The starting design was an 82-residue minibinder that sat with one strand paired to a strand of its target and a helix lying against a target helix. The target was a PD(D/E)XK endonuclease domain-containing protein from Eubacteriales, possibly just one domain of it. All structures and binding outcomes here came from computed models of the complex, and none was measured.

Target sequence: MFPKDVIVLLNTHFQGKITELQVAESFLSKGYQVSQPLVADSRYDFIVDIKGHLYKIQVKTCHLGGDDEYIEFATSSSHTNTQRTINHSYSKEEIDYFATYYAGQCYVIPVEKCGSRNQRLRIKPTRNGQVKNIMFANDYKLEDIFTE

Starting binder: MKEYTYEVKSAEEFKEKGKSIIDELLKRGDLKSIEPSIDEDNVASLSIRDREGTRFVIRSKADSLIDQILFLRAVREILEER

Backbone model:
Amino acid sequence: MFPKDVIVLLNTHFQGKITELQVAESFLSKGYQVSQPLVADSRYDFIVDIKGHLYKIQVKTCHLGGDDEYIEFATSSSHTNTQRTINHSYSKEEIDYFATYYAGQCYVIPVEKCGSRNQRLRIKPTRNGQVKNIMFANDYKLEDIFTE
Amino acid sequence: MKEYTYEVKSAEEFKEKGKSIIDELLKRGDLKSIEPSIDEDNVASLSIRDREGTRFVIRSKADSLIDQILFLRAVREILEER
């Protein structure tokens, strides 16, 4: 919509903030309370209250991959000092769920179902009907995860 | 190099001021760049630069999660309604 020579600068920190806020809004829109840690160095981004149960949520941005057939998010964190980047995976003691947001939908994935470095969620059907060892995004929609 | 800062108190004011500056610069062919941000002190901002080097900064403190959501929505409306 803008002329081609206008530069819109969306850095990765702001993109991460967008995802965090989209996830928070998704929980709030379902009527679930969302709380943030007072200190910003927590291993989770939010606590959500769902029917009296508190869950620790870590938000991750995701990206399209495999010719737009899946979304993928990191399941570890990185810390950069002046010399190197260090990655730390998340444990069940630290968080209950990863959450991400793609194309208007919040996805919520139990930490124990995720790989240690990253996790893919398929957004298109397989061509041959294969379902074994494949995680489909549609199985992890926010509105479907917390039904009783 | 000139810089104008506009402190606003609501996401609606943020949106209206951002649209006003951007639309005027577009009308004159002067719009160079747009950069939204939220910093570690929860200050939401939109930095707009023209081709003469002037910078227009719209700022608001968004301490609550809900205020941050509202400002994000305002930024998206500014960027997507062209």

On the binder's strand 2, Lys32 and Ile34 made backbone hydrogen bonds to the target strand carrying Ile7 and Leu9, while Pro36 and Ile38 met target Phe14. Binder helix 2 ran along target Lys17, Ile18, Leu21 and Glu25. Near the target's N-terminus, binder Ile22, Leu26, Leu31, Ile34 and Leu79 gathered around target Phe2, and binder Arg51 paired with target Asp5.

The first step made two substitutions in helix 2, p.Arg73Gln and p.Leu79Met. The prediction was that this variant might well bind about as tightly as the starting design. Gln73 gave up the arginine's salt bridge to target Glu25, while Met79 kept the leucine's contacts with target Phe2 and Val8, and binder Ile34 also reached Val8. The salt bridge looked dispensable, unless the methionine was compensating for its loss. The starting design remained the current lead.

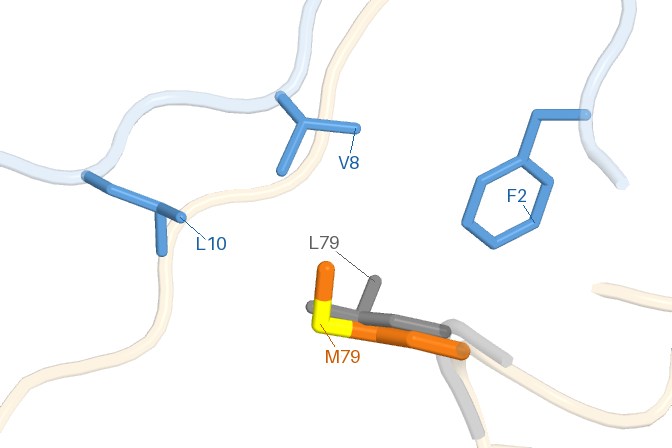
The p.Leu79Met site, with the old side chain in gray, the new one in orange, and target Phe2, Val8 and Leu10 in blue. Here and below, any dashes link polar atoms that lie close in one sampled model; a bond that most other predictions lack is treated as absent in the text.

With p.Pro36Phe in strand 2 and p.Gln68Asp in helix 2, predicted recognition of the target was far poorer than in the current lead. Pro36 had rested against target Leu10 and Phe14, and Gln68 had hydrogen-bonded to target Lys17 while touching Leu21. The variant could not be placed reliably, so its contacts were unknown. A phenyl ring may have crowded the proline's niche, or the short, charged aspartate may have been a poor neighbour for Leu21.

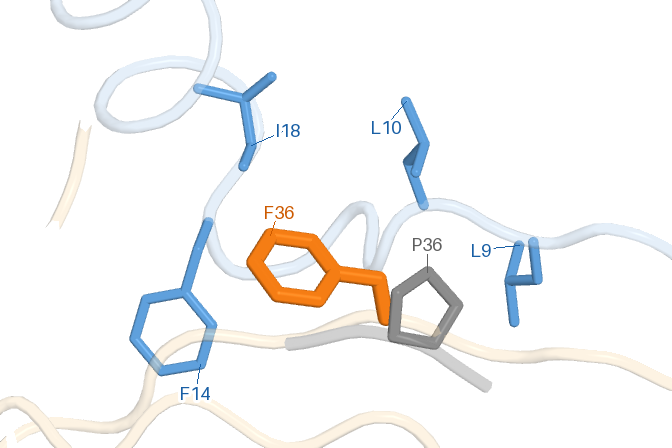
Binder p.Pro36Phe beside target Leu9, Leu10, Phe14 and Ile18.

The next step combined p.Leu46Ile in strand 3 with p.Leu70Phe in helix 2, and the computed outcome was essentially flat for binding. Neither position had a consistent target contact before or after. Exchanging one hydrophobic residue for another at these sites apparently mattered little to the interface, and neither substitution was kept.

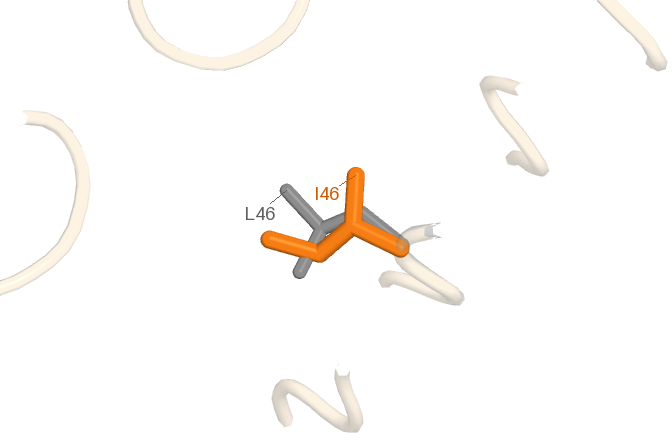
Binder p.Leu46Ile, with no target residue near enough to be drawn.

Relative to the current lead, p.Leu31Ile in the loop before strand 2 and p.Leu72Phe in helix 2 weakened the modelled association. Leu31 had touched target Phe2 and Val6, whereas Ile31 reached only Val6, which binder Ile34 now touched too. Phe72 met the same target residues as the leucine, Ile18 and Leu21. Thinner coverage of Phe2 was a plausible cause, though an awkward fit of the larger ring could also have contributed.

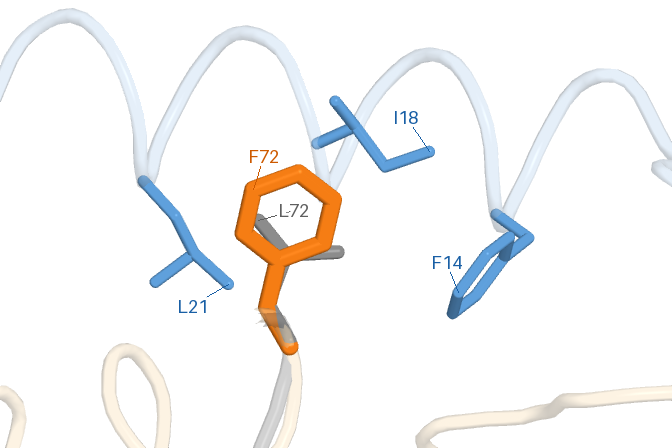
Binder p.Leu72Phe facing target Phe14, Ile18 and Leu21.

For p.Pro36Tyr alone, predicted affinity was far lower than the current lead's. The proline had fitted against target Leu10 and Phe14, and with tyrosine there no trustworthy binding arrangement emerged. This time the effect belonged to position 36. Proline is compact and restricts the backbone, so a large aromatic replacement may have overfilled the space, changed the course of the strand, or both.

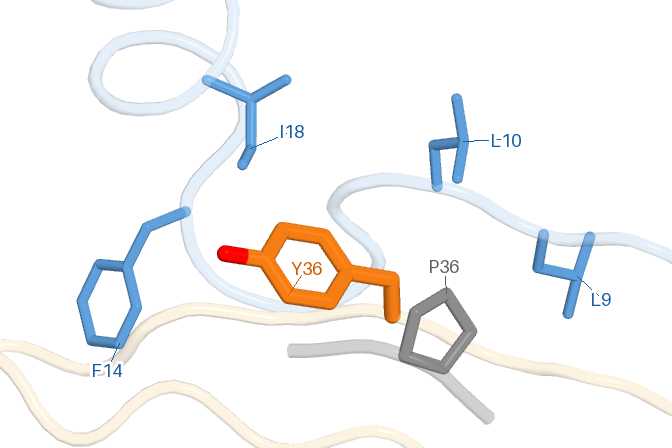
Binder p.Pro36Tyr with target Leu9, Leu10, Phe14 and Ile18.

Here's what p.Arg76Ser in helix 2 did to this binder: it lowered the expected affinity. Arg76 had only grazed target Gln22, and Ser76 made no lasting contact. So faint an interaction hardly explained the drop. Serine's weaker preference for helices, or the loss of arginine's long aliphatic stem, may have mattered more.

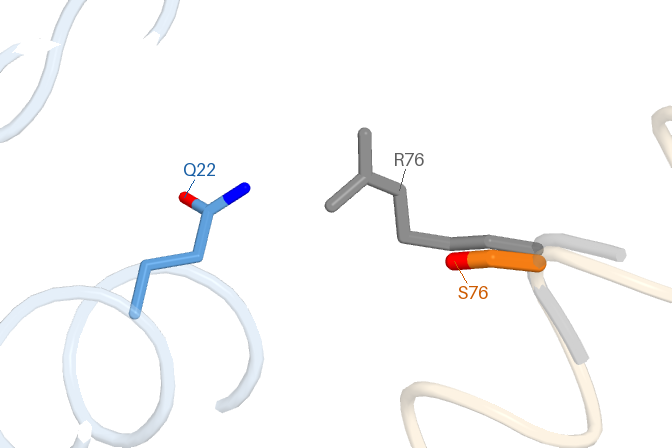
Binder p.Arg76Ser near target Gln22.

Taken together, p.Arg51Tyr in a loop and p.Gln68Tyr in helix 2 gave a variant predicted to bind far less tightly than the current lead. Arg51 had held target Asp5 through a salt bridge and a hydrogen bond to its backbone, and Gln68 had engaged target Lys17 and Leu21. The new complex was too uncertain to read. Tyrosine cannot supply arginine's charge and is much bulkier than glutamine, so either substitution could have been responsible.

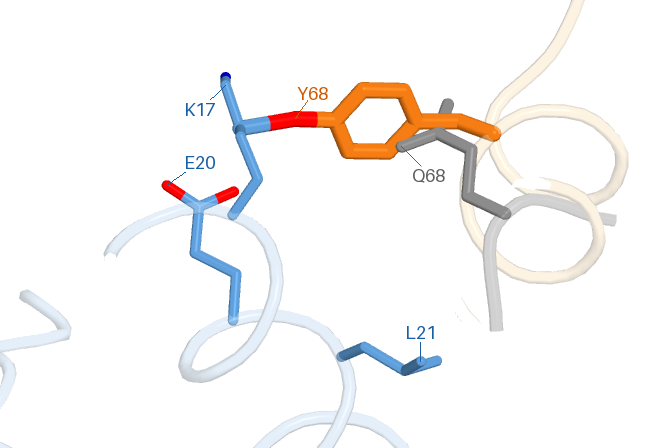
Binder p.Gln68Tyr alongside target Lys17, Glu20 and Leu21.

In the p.Leu26Met variant, modelled recognition was about equal to that of the current lead. This helix 1 leucine had touched target Phe2 and Pro3, and the methionine kept only Phe2. That suggested a hydrophobic side chain against the aromatic ring was enough here, with Pro3 a secondary partner. Leu26 stayed.

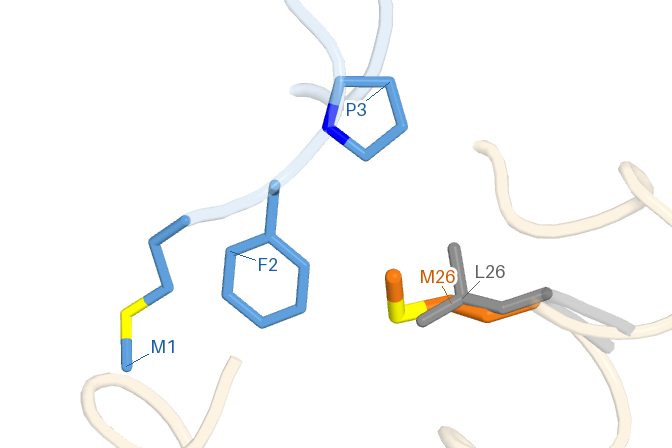
Binder p.Leu26Met next to target Met1, Phe2 and Pro3.

Pairing p.Pro36Met in strand 2 with p.Leu79Arg in helix 2 gave a computed outcome that was strongly negative for binding. Pro36 had contacted target Leu10 and Phe14, and Leu79 had contacted target Phe2 and Val8, but the variant found no dependable placement. Arginine brought a charge to a greasy patch, a likely liability. However, every variant that replaced Pro36 had fared very badly, so the arginine's share could not be separated out.

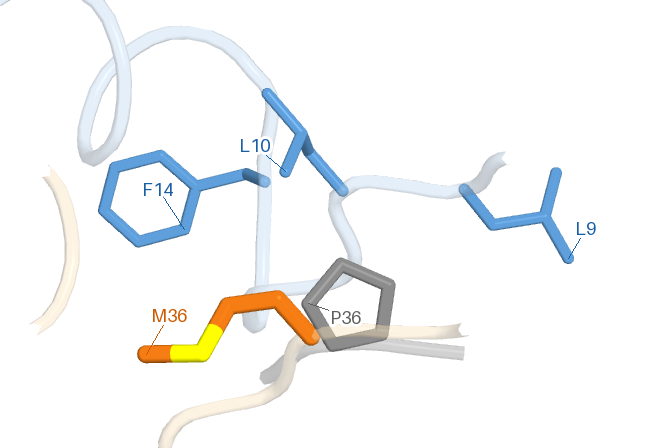
Binder p.Pro36Met beside target Leu9, Leu10 and Phe14.

Relative to the current lead, p.Ile38Met in strand 2 and p.Arg73His in helix 2 strengthened the predicted association. Ile38 had touched target Phe14 and Lys17, while Met38 leaned only on Lys17 in this model. His73 replaced the salt bridge to target Glu25 with a hydrogen bond and close packing against the same residue. The compact ring may have suited Glu25 better, or flexible methionine may have fitted well along the lysine's stem. Neither was tested alone, and both were carried forward as the new lead.

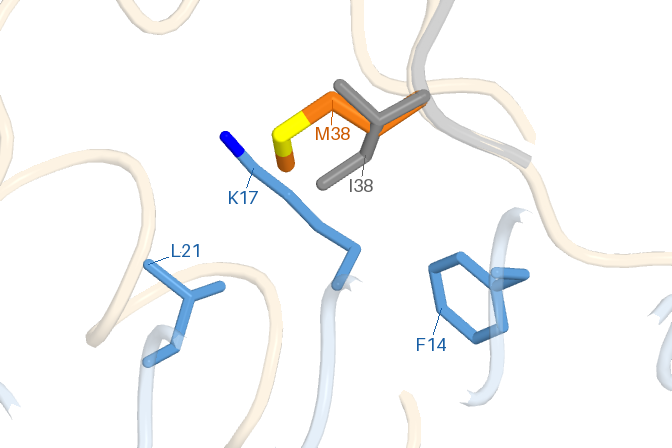
Binder p.Ile38Met with target Phe14, Lys17 and Leu21.

For the variant with p.Glu35Asn in strand 2 and p.Leu65Tyr in helix 2, computed affinity was far lower than the current lead's. Glu35 had lain against target Leu9, and Leu65 had tucked against target Ala24 and Val34. No credible complex was available to show new contacts. Tyrosine may have been too large for the leucine's site, while asparagine, shorter than glutamate and a poor strand former, may have unsettled the strand pairing.

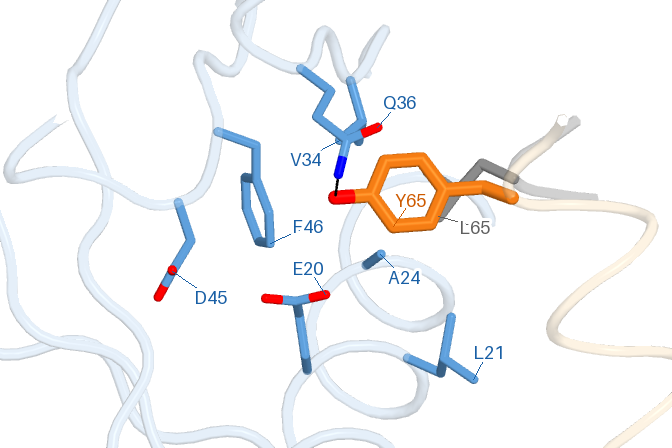
Binder p.Leu65Tyr among target Glu20, Leu21, Ala24, Val34, Gln36, Asp45 and Phe46.

Introducing p.Met1Gly at the binder's N-terminus and p.Ser33Arg in strand 2 kept the expected affinity roughly unchanged. Position 1 had no steady partner either way, and Arg33 touched target Ile7 just as the serine had. Binder Arg51 lost its hydrogen bond to the backbone of target Asp5, with no evident net cost. An added charge presumably had little to offer an isoleucine, and neither substitution was retained.

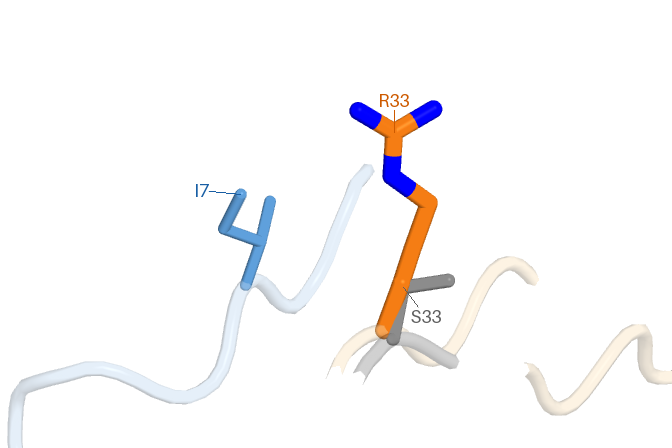
Binder p.Ser33Arg next to target Ile7.

Taken together, p.Ile22Val in helix 1 and p.Ala44Gly in strand 3 gave a variant that, by prediction, might well bind more tightly than the current lead. Val22 kept the isoleucine's contact with target Phe2, and position 44 had no regular target contact in either form. The new interaction appeared elsewhere, between Phe71 on binder helix 2 and target Phe14. Trimming the side chains may have let the binder settle so that these rings met, although neither substitution could be credited individually. Both went into the current lead.

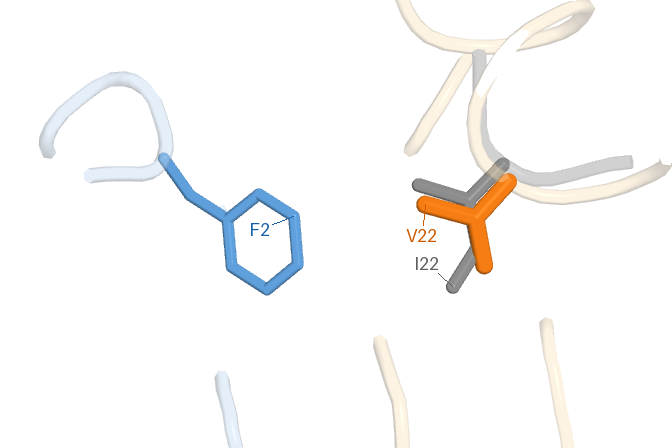
Binder p.Ile22Val facing target Phe2.

With p.Leu26Ser in helix 1 and p.Glu35Leu in strand 2, predicted recognition was far poorer than in the current lead. Leu26 had covered target Phe2 and Pro3, and Glu35 had met target Leu9. How the variant would sit remained unresolved. Small, polar serine probably could not cover Phe2 as leucine or methionine had. Still, both variants that replaced Glu35 fell sharply, so that position was also a suspect.

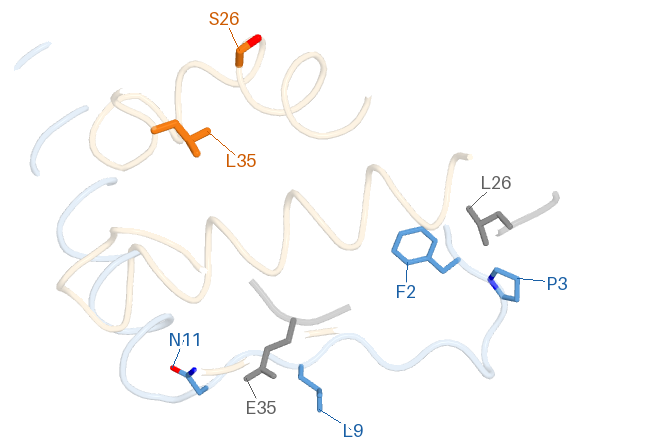
The p.Leu26Ser and p.Glu35Leu variant laid onto the earlier design's pose, with target Phe2, Pro3, Leu9 and Asn11.

The next step was p.Arg76Phe in helix 2, and the computed outcome was positive for binding. Where arginine had only brushed target Gln22, phenylalanine settled against target Ile18. Binder Leu31 lost contact with target Phe2, and binder Arg82 with target Met1, but the new hydrophobic contact apparently outweighed those losses. Together with the earlier serine result, this suggested that position 76 benefited from nonpolar bulk that could reach the target. Phe76 joined the current lead.

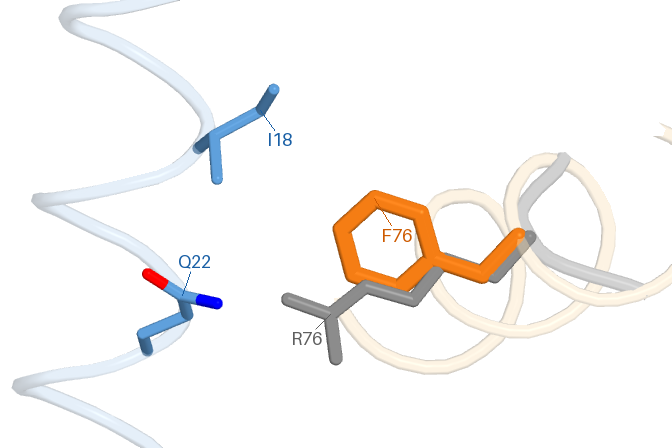
Binder p.Arg76Phe with target Ile18 and Gln22.

Relative to the current lead, p.Ile69Phe in helix 2 greatly weakened the modelled association. The ring kept the isoleucine's contacts with target Leu21 and Glu25 and added Ala24 and Leu28, while binder Leu72 gained target Phe14. However, binder Met38 lost Phe14, His73 lost its hydrogen bond to target Glu25, and Arg51 lost its bond to the backbone of target Asp5. The larger residue may have acted as a wedge, gaining neighbours locally while disturbing the wider fit. Ile69 stayed.

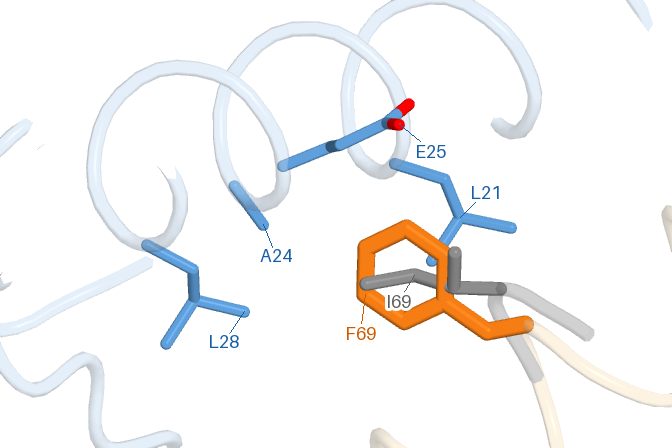
Binder p.Ile69Phe against target Leu21, Ala24, Glu25 and Leu28.

For p.Lys32Phe in strand 2, predicted affinity was similar to the current lead's. The backbone hydrogen bond with target Ile7 survived, the ring added contact with that same residue, and binder Leu65 picked up target Phe46. These additions brought no clear benefit, which suggested that position 32 worked mainly through its backbone. Lys32 was retained.

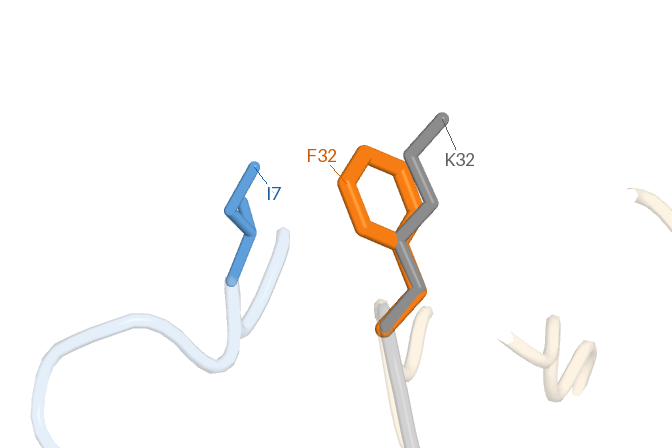
Binder p.Lys32Phe beside target Ile7.

The best design overall carried p.Ile22Val, p.Ile38Met, p.Ala44Gly, p.Arg73His and p.Arg76Phe. It was predicted to bind far better than the starting design, and its interface was modelled with confidence. In that complex, binder Met38 touched both target Phe14 and Lys17, and its backbone hydrogen-bonded to target His13.

Final binder: MKEYTYEVKSAEEFKEKGKSIVDELLKRGDLKSIEPSMDEDNVGSLSIRDREGTRFVIRSKADSLIDQILFLHAVFEILEER

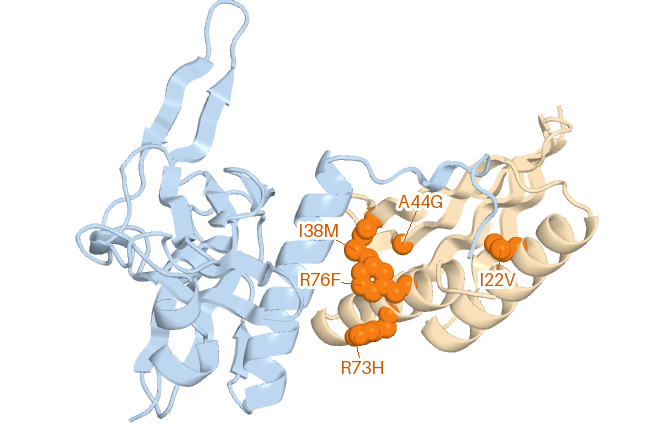
The whole final complex, with the target in pale blue, the binder in pale orange, and side chains that differ from the start as orange spheres.

For anyone designing against this target, the predictions favored a strand paired with target Ile7 and Leu9 through the backbone of binder positions 32 and 34, followed by Pro36 against target Leu10 and Phe14. The side chains at binder positions 32 and 33 had some latitude. Around target Phe2, the preferred designs kept aliphatic residues at binder positions 22, 26, 34 and 79, with Leu31 on target Val6 and Arg51 paired to target Asp5.

Along the target helix, the models favored medium-sized hydrophobic residues at binder positions 65, 69 and 72, and phenylalanine at 76 to reach target Ile18. The best design also offered Gln68 and His73 as hydrogen-bond partners for target Lys17 and Glu25, and brought Met38 and Phe71 against target Phe14, though none of these contributions was isolated.

The clearest things to avoid, on these predictions, were a large aromatic at binder position 36 or 69 and a small polar residue such as serine at 76. Paired substitutions also cast suspicion on polar or charged residues at 26 and 79, tyrosine at 65, and replacing Glu35, Arg51 or Gln68. Extra bulk appeared useful where a side chain had yet to engage the target, and risky where the surfaces already met.